Side-chain chemistry of an antibody interface with a bacterial UPF0102 protein

A surface that mixes charged, polar and hydrophobic groups poses a chemical problem: a binder must cover the nonpolar side chains without depriving their polar neighbours of partners. The bacterial UPF0102 protein BGO01_10970 presents such a site, where a helix turns through a short loop into a strand. The binder considered here is an antibody Fv. All structures and binding outcomes come from computational prediction, and none has been measured experimentally.

Target sequence: MSRRPGTDAEDQAARYLTQLGYTLVTRRFKAQKGEIDLVALDGDTLVFVEVKERLTGFSPEEAVGSRKVSRLISASQEYINKMEEYSRAVRFDVIAIDRDGLRHHIGSIEP

Starting antibody: VH: QVQLVESGAEVKKPGSSVKVSCKASGGISDTNVFSWVRQAPGRGLEWMGRFILLNGRTNYAQNFPGRVTITADKSTSTVYMELRSLTSDDTAVYYCARSSLYSPETVWGQGTMVTVSS VL: AIRMTQSPSTLSASVGDRVTITCRASQTIFKFLAWYQQKPGKAPKLLIYDASKLQSGVPSRFSGSGSGTEFTLTISSLQPDDFATYYCQQDGASPVYTFGQGTRLEIK

This is the structural model for those sequences.
């Protein structure tokens, strides 16, 4: 069972990306084997974004690191097929949000 | 406390260029995003483009194809908008506006009147 | 570019009235919608950002709602200071922002 961020965290991440120059394409794309928090364009690059909100009691995400990455990659493949986005470069980013701010980890997940 | 102070009014001939400046009294930082918006007399607001301090990228409205350049000078805390190949349709008040990567809250300059006439 | 269409273009109302201005986007802009007020000879003033969040210093009689493609600005009890032109703006769904054509709010 994957943990999803609150609406405020997703809104903050989405706002940040568009202010950085990205185009927001999709929020919360649901696939058979996973979910993508945000889908955006950085120029011609298709970017799949995982949003993480740091909470008290936040567990270290070894399983989120490997299993959630696997589910994210699978969901992105479903997205690419459904939207016929075969010609774009693809990138996976993480946006981490806590009370100290927002951190954007570009290309931090390698398929 | 931040104020955006724009350069003074200008009268230009068709075919020329204008470069309007926007100075931020409190300085500028990498989190800043500057936009330019114009308004012809009696008309609505028209977004022209923006400059993103963090990565130096710009975005321009399509109805100014190749005519607008927005730049920034961090050492003088000043952002510039240059509009080329002026016509009388470019007669307008030109505003700068500042927001940030984290918030759409916006501070506006006072506006610069640019008049294009022969 | 994302088209933003306001209605009505002109609205006549009296002090104390509840007024509503609508804004439609040609595609989803999620919640990235701002409302601005402008008086003659003045720069626009931000009222509402992210569709429903009130800018600091803006009176609570102003409120915004909506998401996706349809948005509303409401003034619950019109005051004399509220007669102005109002603009919506898409400011986050695309890096190229767009204003609506404006709504002039006039005294009846």
């Amino acid at each position: 069972m994957s943990r999803r961020p609150g609406t405020d965290a997703e809104d903050q991440a989405a706002r940040y990306l568009t202010q950085l120059g990205y185009t927001l394409v999709t929020r919360r794309f649901k696939a058979q084997k996973g979910e993508i928090d945000l889908v955006a364009l950085d120029g011609d690059t298709l970017v799949f974004v995982e949003v993480k909100e740091r909470l008290t009691g936040f567990s270290p995400e070894e399983a989120v690191g490997s299993r959630k990455v696997s589910r994210l990659i699978s969901a992105s493949q479903e997205y690419i097929n459904k939207m016929e986005e075969y010609s774009r470069a693809v990138r996976f980013d993480v946006i981490a949000i806590d009370r100290d701010g927002l951190r954007h980890h570009i290309g931090s997940i390698e398929p | 406390q931040v104020q955006l102070v724009e350069s003074g009014a200008e009268v230009k001939k068709p075919g020329s260029s204008v470069k309007v400046s926007c100075k931020a009294s409190g300085g500028i930082s990498d989190t800043n995003v500057f936009s330019w918006v114009r308004q012809a007399p009696g008309r609505g607001l028209e977004w022209m483009g923006r400059f993103i301090l963090l990565n130096g990228r710009t975005n321009y409205a399509q109805n100014f194809p190749g005519r607008v350049t927005i730049t920034a000078d961090k050492s003088t805390s000043t952002v510039y908008m240059e509009l080329r190949s002026l016509t009388s349709d470019d007669t307008a008040v030109y505003y700068c506006a500042r927001s940030s990567l984290y918030s759409p809250e916006t501070v506006w300059g006072q506006g610069t009147m640019v008049t294009v006439s022969s | 570019a994302i088209r933003m269409t306001q209605s009505p273009s002109t609205l006549s109302a009296s002090v104390g009235d509840r007024v509503t201005i609508t804004c439609r986007a040609s595609q989803t802009i999620f919640k990235f919608l701002a409302w601005y007020q402008q008086k003659p000879g003045k720069a626009p003033k931000l009222l509402i950002y992210d569709a429903s969040k009130l800018q600091s210093g803006v009176p609570s009689r102003f409120s915004g709602s909506g998401s996706g493609t349809e948005f509303t600005l409401t003034i619950s009890s019109l005051q004399p200071d509220d007669f102005a032109t109002y603009y919506c703006q898409q400011d986050g769904a695309s890096p190229v922002y767009t204003f609506g054509q404006g709504t002039r709010l006039e005294i009846k």

Antibody residues carry the prefix H: for the heavy chain or L: for the light chain, and are numbered sequentially along each. Residues without a prefix belong to the target. Initially, the heavy chain gathers around Tyr16, Gln19 and Leu20 of the helix, while the light chain spans Arg15, Thr18 and the strand around Leu24. Each variant is built on and compared with the template, the best design so far, which changes only where stated.

For H:S100T/H:L101I/H:P104D/L:Y97D, predicted binding is greatly reduced. In the template, H:Leu101 of CDR-H3 rests against Tyr16, Gln19 and Leu20, H:Pro104 lies on Arg15, and both L:Tyr97 and the H:Ser100 backbone hydrogen-bond to Gln19. The variant has no reliable modelled pose, so the loss cannot be traced to any one substitution.

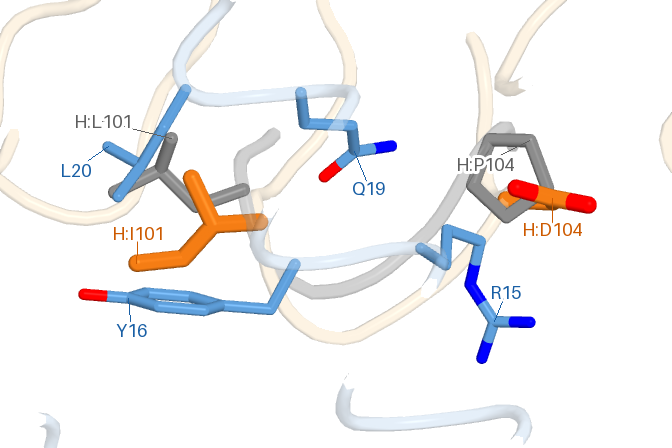
H:L101I and H:P104D beside Arg15, Tyr16, Gln19 and Leu20, with old side chains gray, new ones orange and target residues blue. Dashes in these pictures mark polar contacts in a single prediction; some don't hold up in repeat predictions, and the text doesn't count them.

H:R50T/H:S100Q leaves predicted binding essentially unchanged. Both positions give up their hydrogen bonds, to Thr18 and Gln19. Elsewhere in CDR-H2, H:Asn55 loses its bond to the Leu20 backbone, and H:Arg57 trades a salt bridge with Asp42 for packing on Leu20. New packing on Gln12 and Gln19 may help to compensate.

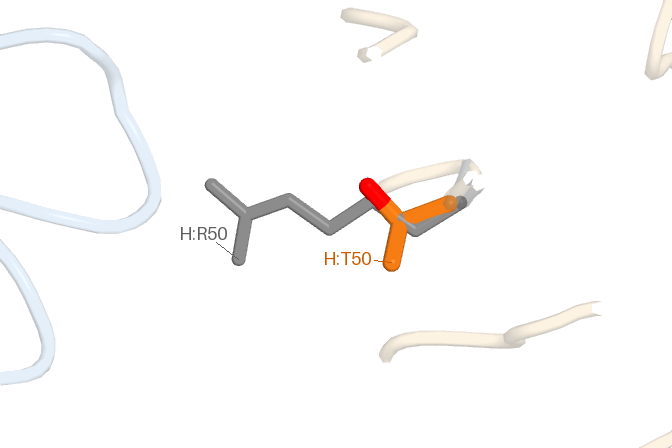
H:R50T, with the old binder superimposed on the new pose.

With H:S99H/H:S100H/H:L101E/H:S103A, computed binding goes down sharply. Position 100 loses its backbone bond to Gln19, and H:Pro104 leaves Arg15. Of the leucine's former partners, H:Glu101 keeps only Tyr16; a carboxylate is plausibly ill suited to this largely nonpolar patch.

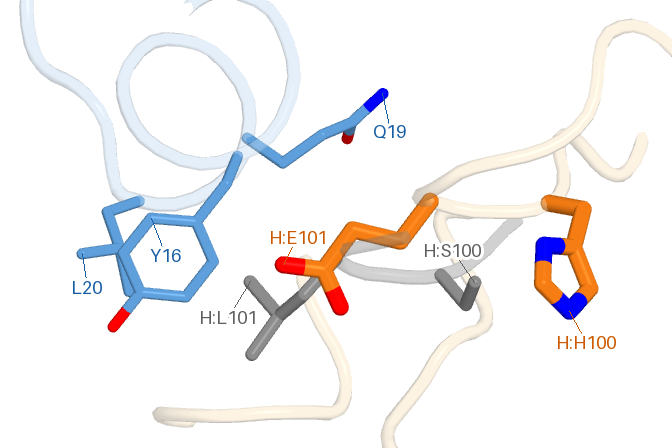
H:L101E and H:S100H near Tyr16, Gln19 and Leu20.

The pair H:N55S/H:L101P is far inferior by the score, and its placement is uncertain. Serine may be too short to reach the Leu20 backbone as asparagine does, while proline removes the leucine's reach and constrains CDR-H3.

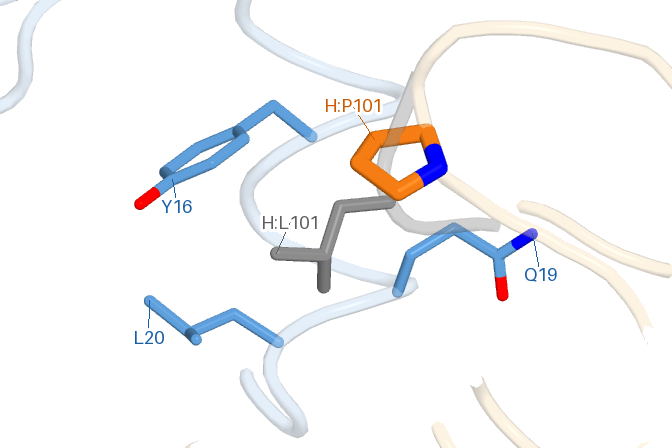
H:L101P by Tyr16, Gln19 and Leu20, with the variant overlaid on the template's pose.

H:L54F/H:N59T/H:Y102N/L:D50S strongly reduces predicted binding and yields no dependable complex. The two CDR-H2 positions make little or no contact in the template. The other substitutions remove the aromatic ring that lies on Tyr16 and the CDR-L2 carboxylate that pairs with Arg15, making them the likelier causes.

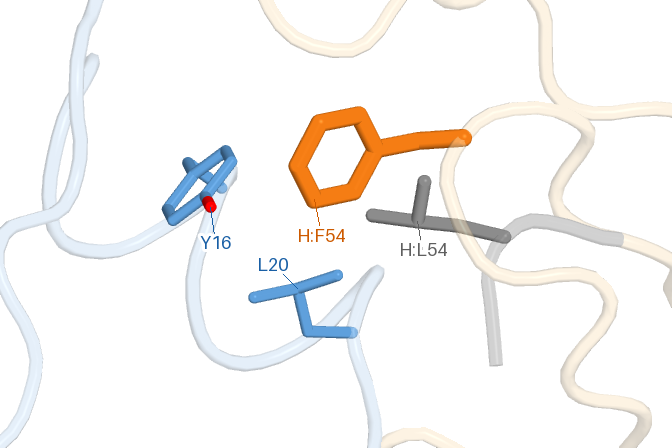
H:L54F with Tyr16 and Leu20.

Computed binding goes down steeply for H:L101E/H:S103M/L:F30H/L:D50A. No trustworthy pose emerges, but separate parts of the interface are altered at once: the leucine on the helix, the charge partner of Arg15, and the CDR-L1 phenylalanine covering Leu24 and Arg27.

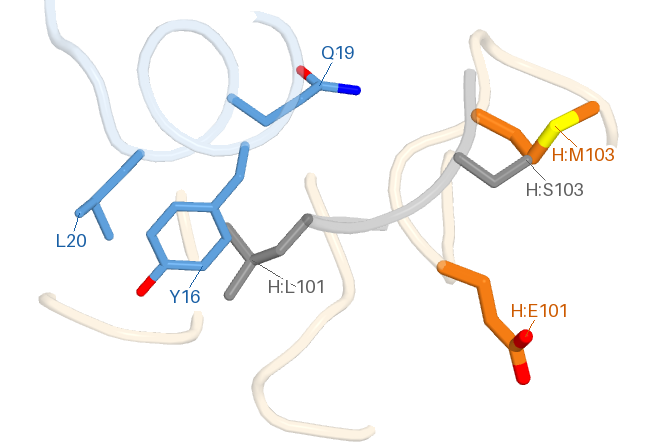
H:L101E and H:S103M near Tyr16, Gln19 and Leu20, with the variant placed in the template's pose.

H:I52Y/L:F32V/L:D50Y/L:P95M is much inferior by the score. In the template, H:Ile52 meets Leu20, L:Phe32 lies between helix and strand, L:Asp50 pairs with Arg15, and L:Pro95 fits against Gly21 and Thr23. Each changes in size or shape, and without a credible pose their effects cannot be separated.

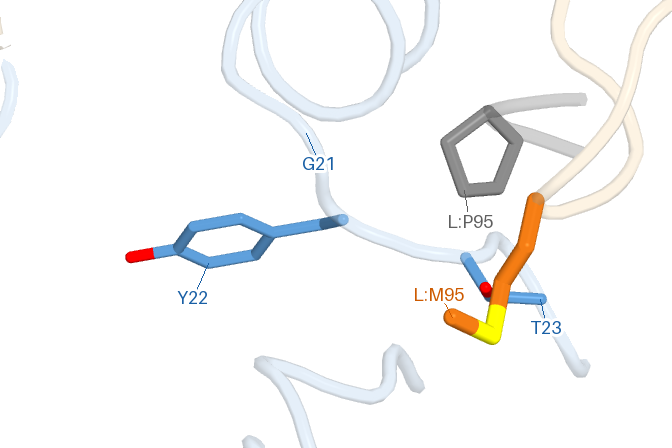
L:P95M beside Gly21, Tyr22 and Thr23, with the variant superimposed on the template's pose.

With H:V33S/L:Y97H, predicted binding is improved, and this variant becomes the template. H:Ser33 in CDR-H1 only grazes Gln19, as the valine does, and L:His97 lacks the tyrosine's hydrogen bond to it. H:Leu54 now packs on Leu20 and L:Phe32 on Thr18, while CDR-H3 loses some packing. These contacts do not clearly explain the gain.

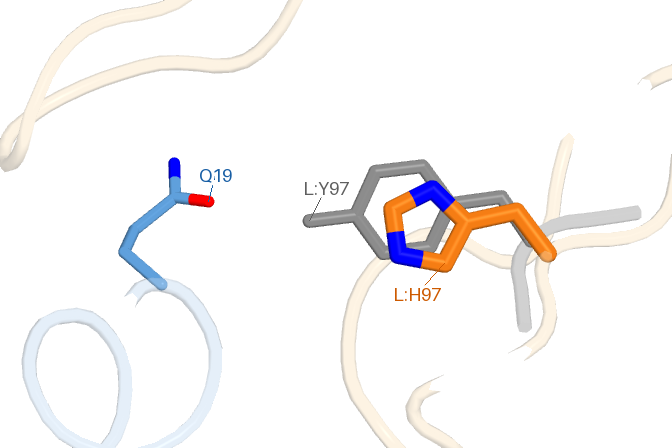
L:Y97H next to Gln19.

H:N55M/H:S99D/H:Y102H/L:D91E lowers computed binding substantially. H:Met55 packs on Leu20 but no longer bonds to its backbone, and the CDR-H3 backbone loses its hydrogen bonds to Gln19. In CDR-L3, L:Glu91 retains the aspartate's charge but not its salt bridge with Arg15, and bonds to Thr18 through its backbone instead.

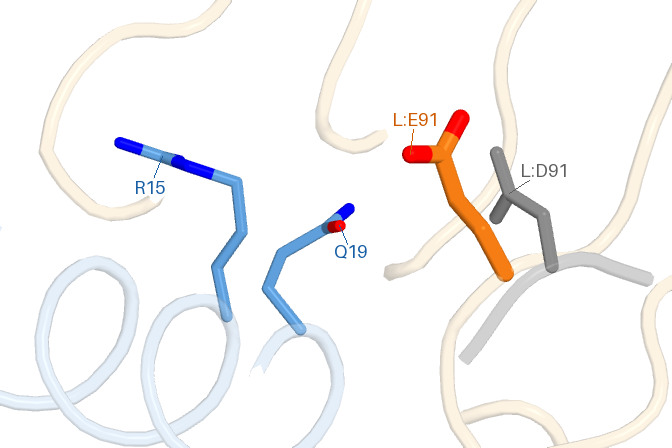
L:D91E with Arg15 and Gln19.

Computed binding goes up with H:S99I/L:K31T/L:F32L/L:A93G, which is carried forward as the template. L:Leu32 keeps the phenylalanine's packing on Ala14, Thr18 and Leu24, though not Arg15, and the other new residues touch the target only lightly. L:Phe30 extends onto Thr26, H:Tyr102 regains Tyr16, and L:Lys53 forms a salt bridge with Asp11. Smaller side chains may let the light chain settle more closely, offsetting the loss of the L:Asp50 salt bridge and of backbone bonds to Gln19.

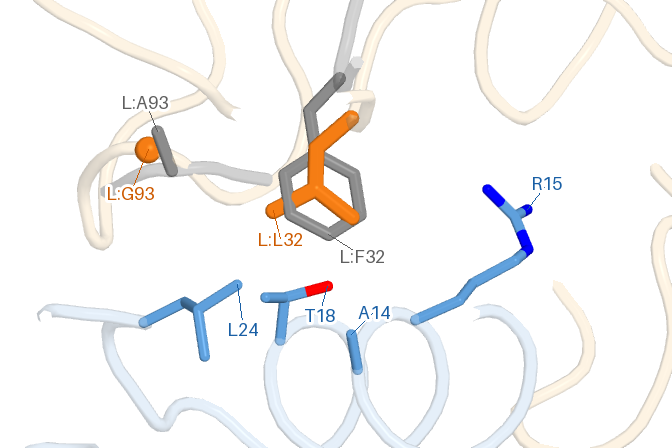
L:F32L and L:A93G among Ala14, Arg15, Thr18 and Leu24.

Predicted binding is reduced for H:R50W/H:L54I/H:Y102H/L:G93S. H:Trp50 packs on Gln19 in place of the arginine's bond to the Thr18 backbone, H:Ile54 scarcely reaches Leu20, and H:His102 keeps Tyr16 but loses the target's Leu102. A new backbone hydrogen bond between L:Ser93 and Leu24 apparently does not make up for these changes.

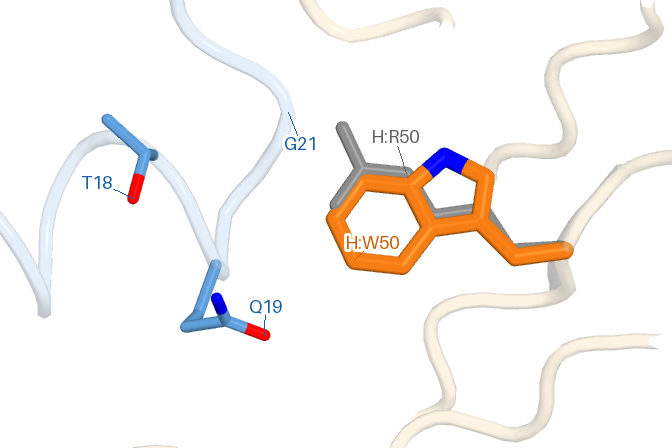
H:R50W near Thr18, Gln19 and Gly21.

The variant H:I52E/H:S100T/L:F30Q/L:S94Q is far inferior by the score and cannot be placed with confidence. It puts a charge where isoleucine meets Leu20, and an amide where phenylalanine covers the strand from Leu24 to Arg27. Lost hydrophobic contact is a reasonable explanation.

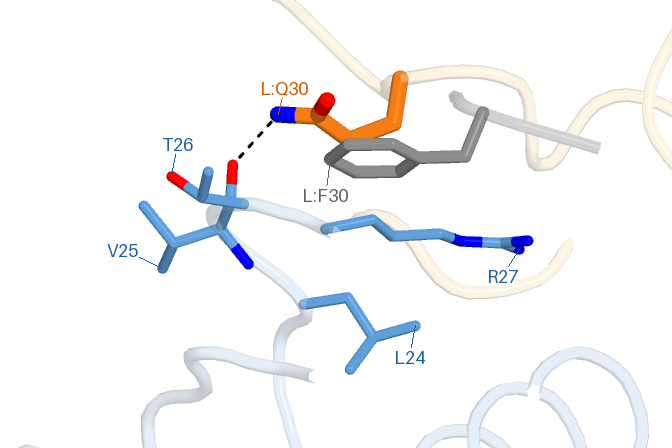
L:F30Q alongside Leu24, Val25, Thr26 and Arg27.

For H:I52F/H:I99L/L:D50Y/L:K53R, computed binding drops a long way, again with no reliable pose. Arginine preserves the charge that L:Lys53 offers Asp11, but aromatic rings now replace smaller residues beside Leu20 and near Asp11 and Arg15. Crowding at either site is possible.

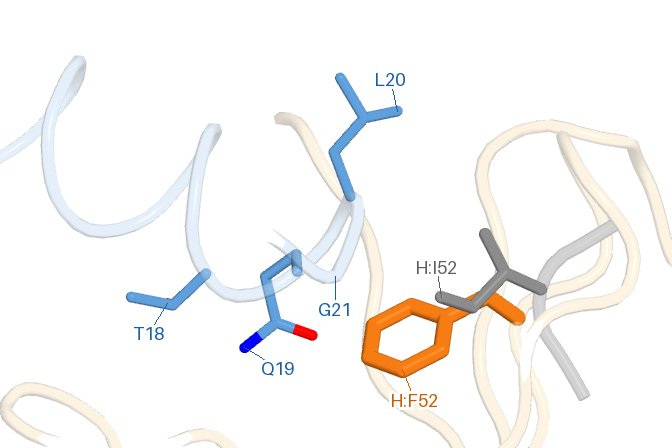
H:I52F with Thr18, Gln19, Leu20 and Gly21.

H:R57N/L:F30W/L:S52W/L:G93Y greatly reduces predicted binding, although L:Trp52 gains packing on Arg3 and L:Tyr93 on Leu24. L:Trp30 misses Val25, the Asp42 salt bridge disappears, and L:Asp91 loses its backbone bond to Thr18. Since H:R50T/H:S100Q loses the same salt bridge without penalty, the added bulk is the more likely cause.

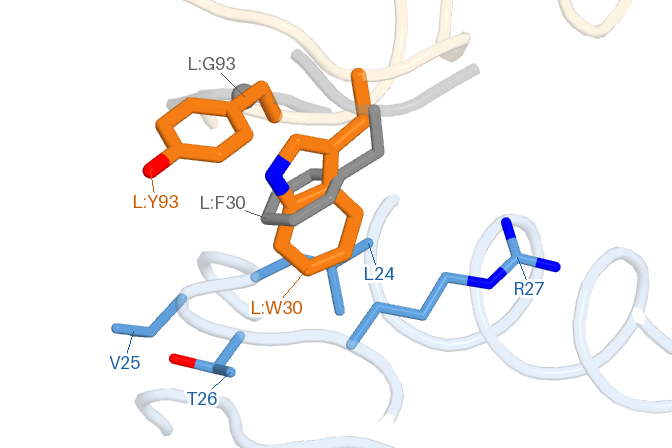
L:F30W and L:G93Y along the strand from Leu24 to Arg27.

Computed binding goes down heavily with H:I52M/H:I99T/H:P104E/L:P95I. H:Thr99 gains a hydrogen bond to Gln19, and H:Glu104 and L:Asp50 pair with Arg15, though the latter also approaches the like charge of Asp11. Meanwhile H:Met52 shifts from Leu20 to Gly21, L:Ile95 loses the proline's packing on Thr23, and the L:Asp91 bond to Thr18 breaks. The added polar contacts seem unable to repay a poorer fit around the turn.

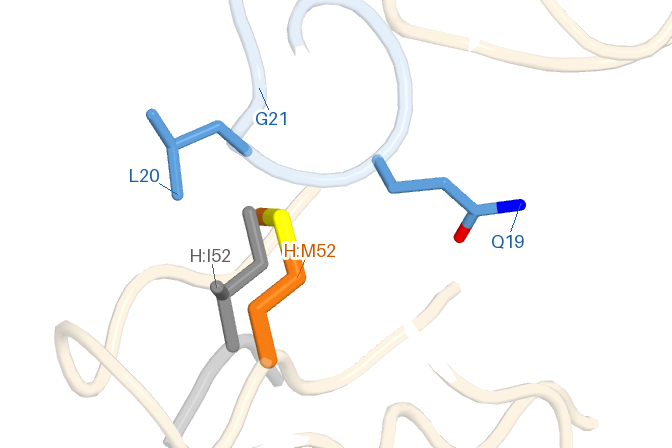
H:I52M by Gln19, Leu20 and Gly21.

H:N32Y/H:L53F/L:D91I/L:H97Y is superior by the score and becomes the template. Neither heavy-chain position makes steady contact, before or after. L:Ile91 keeps the backbone bond to Thr18 and adds packing on Arg15, which also gains L:Tyr49 as a neighbour and a salt bridge from L:Asp50, despite that residue's closeness to Asp11. The restored L:Tyr97 hydrogen-bonds to Gln19 and the Thr18 backbone. The arginine's long hydrocarbon stem may thus be covered while its charge stays paired.

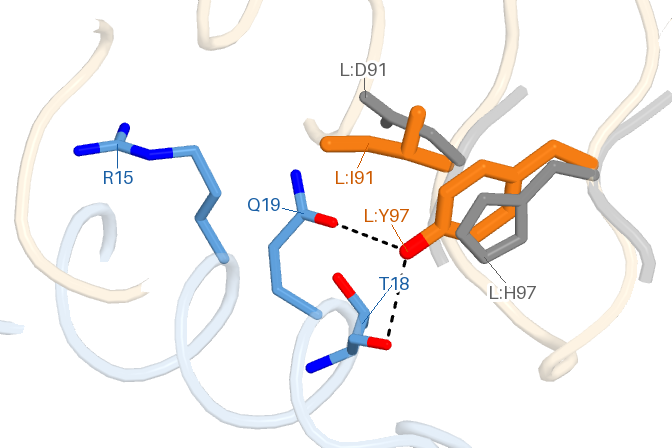
L:D91I and L:H97Y with Arg15, Thr18 and Gln19.

With H:Y32D/H:S33V/H:F53L/L:L32F, predicted binding is much reduced. Heavy positions 32 and 53 remain out of contact, and H:Val33 packs on Gln19. L:Phe32 touches Thr18 in place of Arg15, L:Tyr49 and L:Ile91 also lose Arg15, and L:Thr31 loses a hydrogen bond to Asp11. The larger ring may disturb the packing around the arginine.

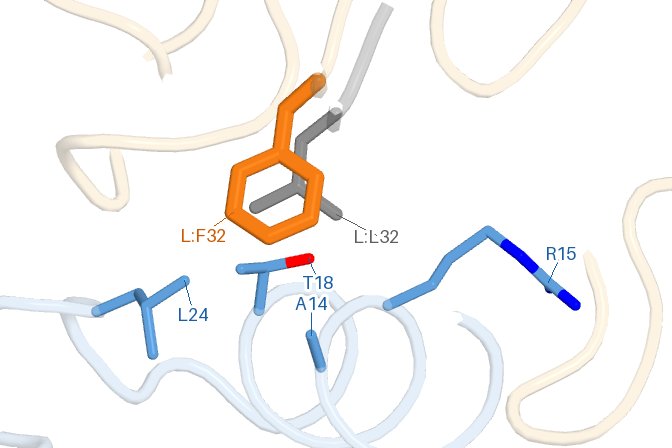
L:L32F among Ala14, Arg15, Thr18 and Leu24.

L:T31K/L:L32F/L:G93F/L:Y97R sends computed binding far down. L:Arg97 reproduces the tyrosine's hydrogen bonds, and L:Phe93 both packs on Leu24 and bonds to its backbone. However, L:Lys31 does not keep the threonine's bond to Asp11, L:Phe30 loses Val25, and positions 32 and 91 again lose Arg15. This repetition casts suspicion on L:L32F, although no variant isolates it.

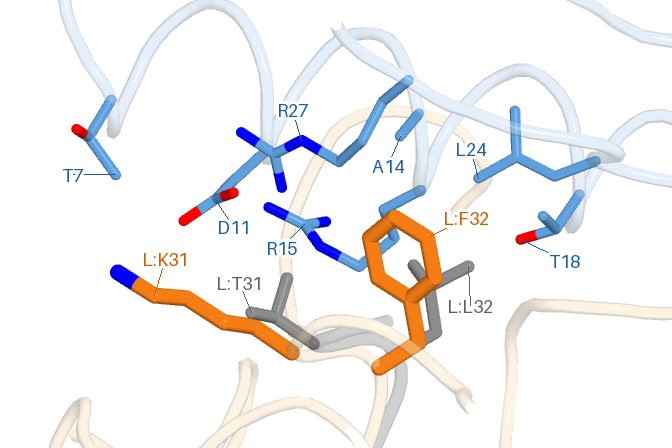
L:L32F and L:T31K with nearby residues including Asp11, Ala14, Arg15 and Leu24.

The best design overall therefore differs from the start by H:N32Y/H:V33S/H:L53F/H:S99I/L:K31T/L:F32L/L:D91I/L:A93G. Its predicted binding is greatly improved, and its interface is modelled with confidence.

Final antibody: VH: QVQLVESGAEVKKPGSSVKVSCKASGGISDTYSFSWVRQAPGRGLEWMGRFIFLNGRTNYAQNFPGRVTITADKSTSTVYMELRSLTSDDTAVYYCARISLYSPETVWGQGTMVTVSS VL: AIRMTQSPSTLSASVGDRVTITCRASQTIFTLLAWYQQKPGKAPKLLIYDASKLQSGVPSRFSGSGSGTEFTLTISSLQPDDFATYYCQQIGGSPVYTFGQGTRLEIK

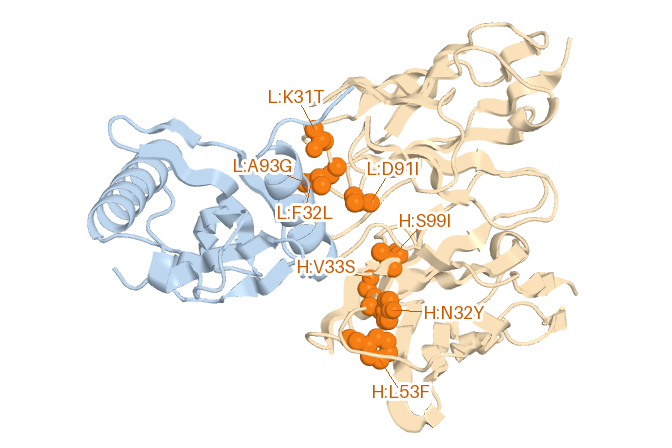
The final complex, with the target pale blue, the binder pale orange and side chains that differ from the start as orange spheres.

Because the substitutions come in groups, individual preferences remain inferences. On the heavy chain, the predictions favor hydrophobic cover for the end of the helix: H:Ile52 and H:Leu54 on Leu20, and H:Leu101 and H:Tyr102 on Tyr16. On the light chain, they favor phenylalanine at L:30 along the strand, leucine at L:32 between helix and strand, and glycine at L:93. Arg15 appears best served by nonpolar packing from L:Leu32, L:Tyr49 and L:Ile91, with a carboxylate at L:50. L:Thr31 and L:Lys53 supply partners for Asp11, and L:Tyr97 for Thr18 and Gln19, although histidine is tolerated there in an earlier template. The polar contacts of H:Arg50 and H:Arg57 seem more negotiable.

The predictions argue against replacing H:Ile52, H:Leu101, L:Phe30 or L:Asp50, since every variant that does so fares much worse, and against adding bulk at L:32 or L:93. Extra salt bridges and hydrogen bonds should not be expected to improve binding when they come at the cost of this close fit.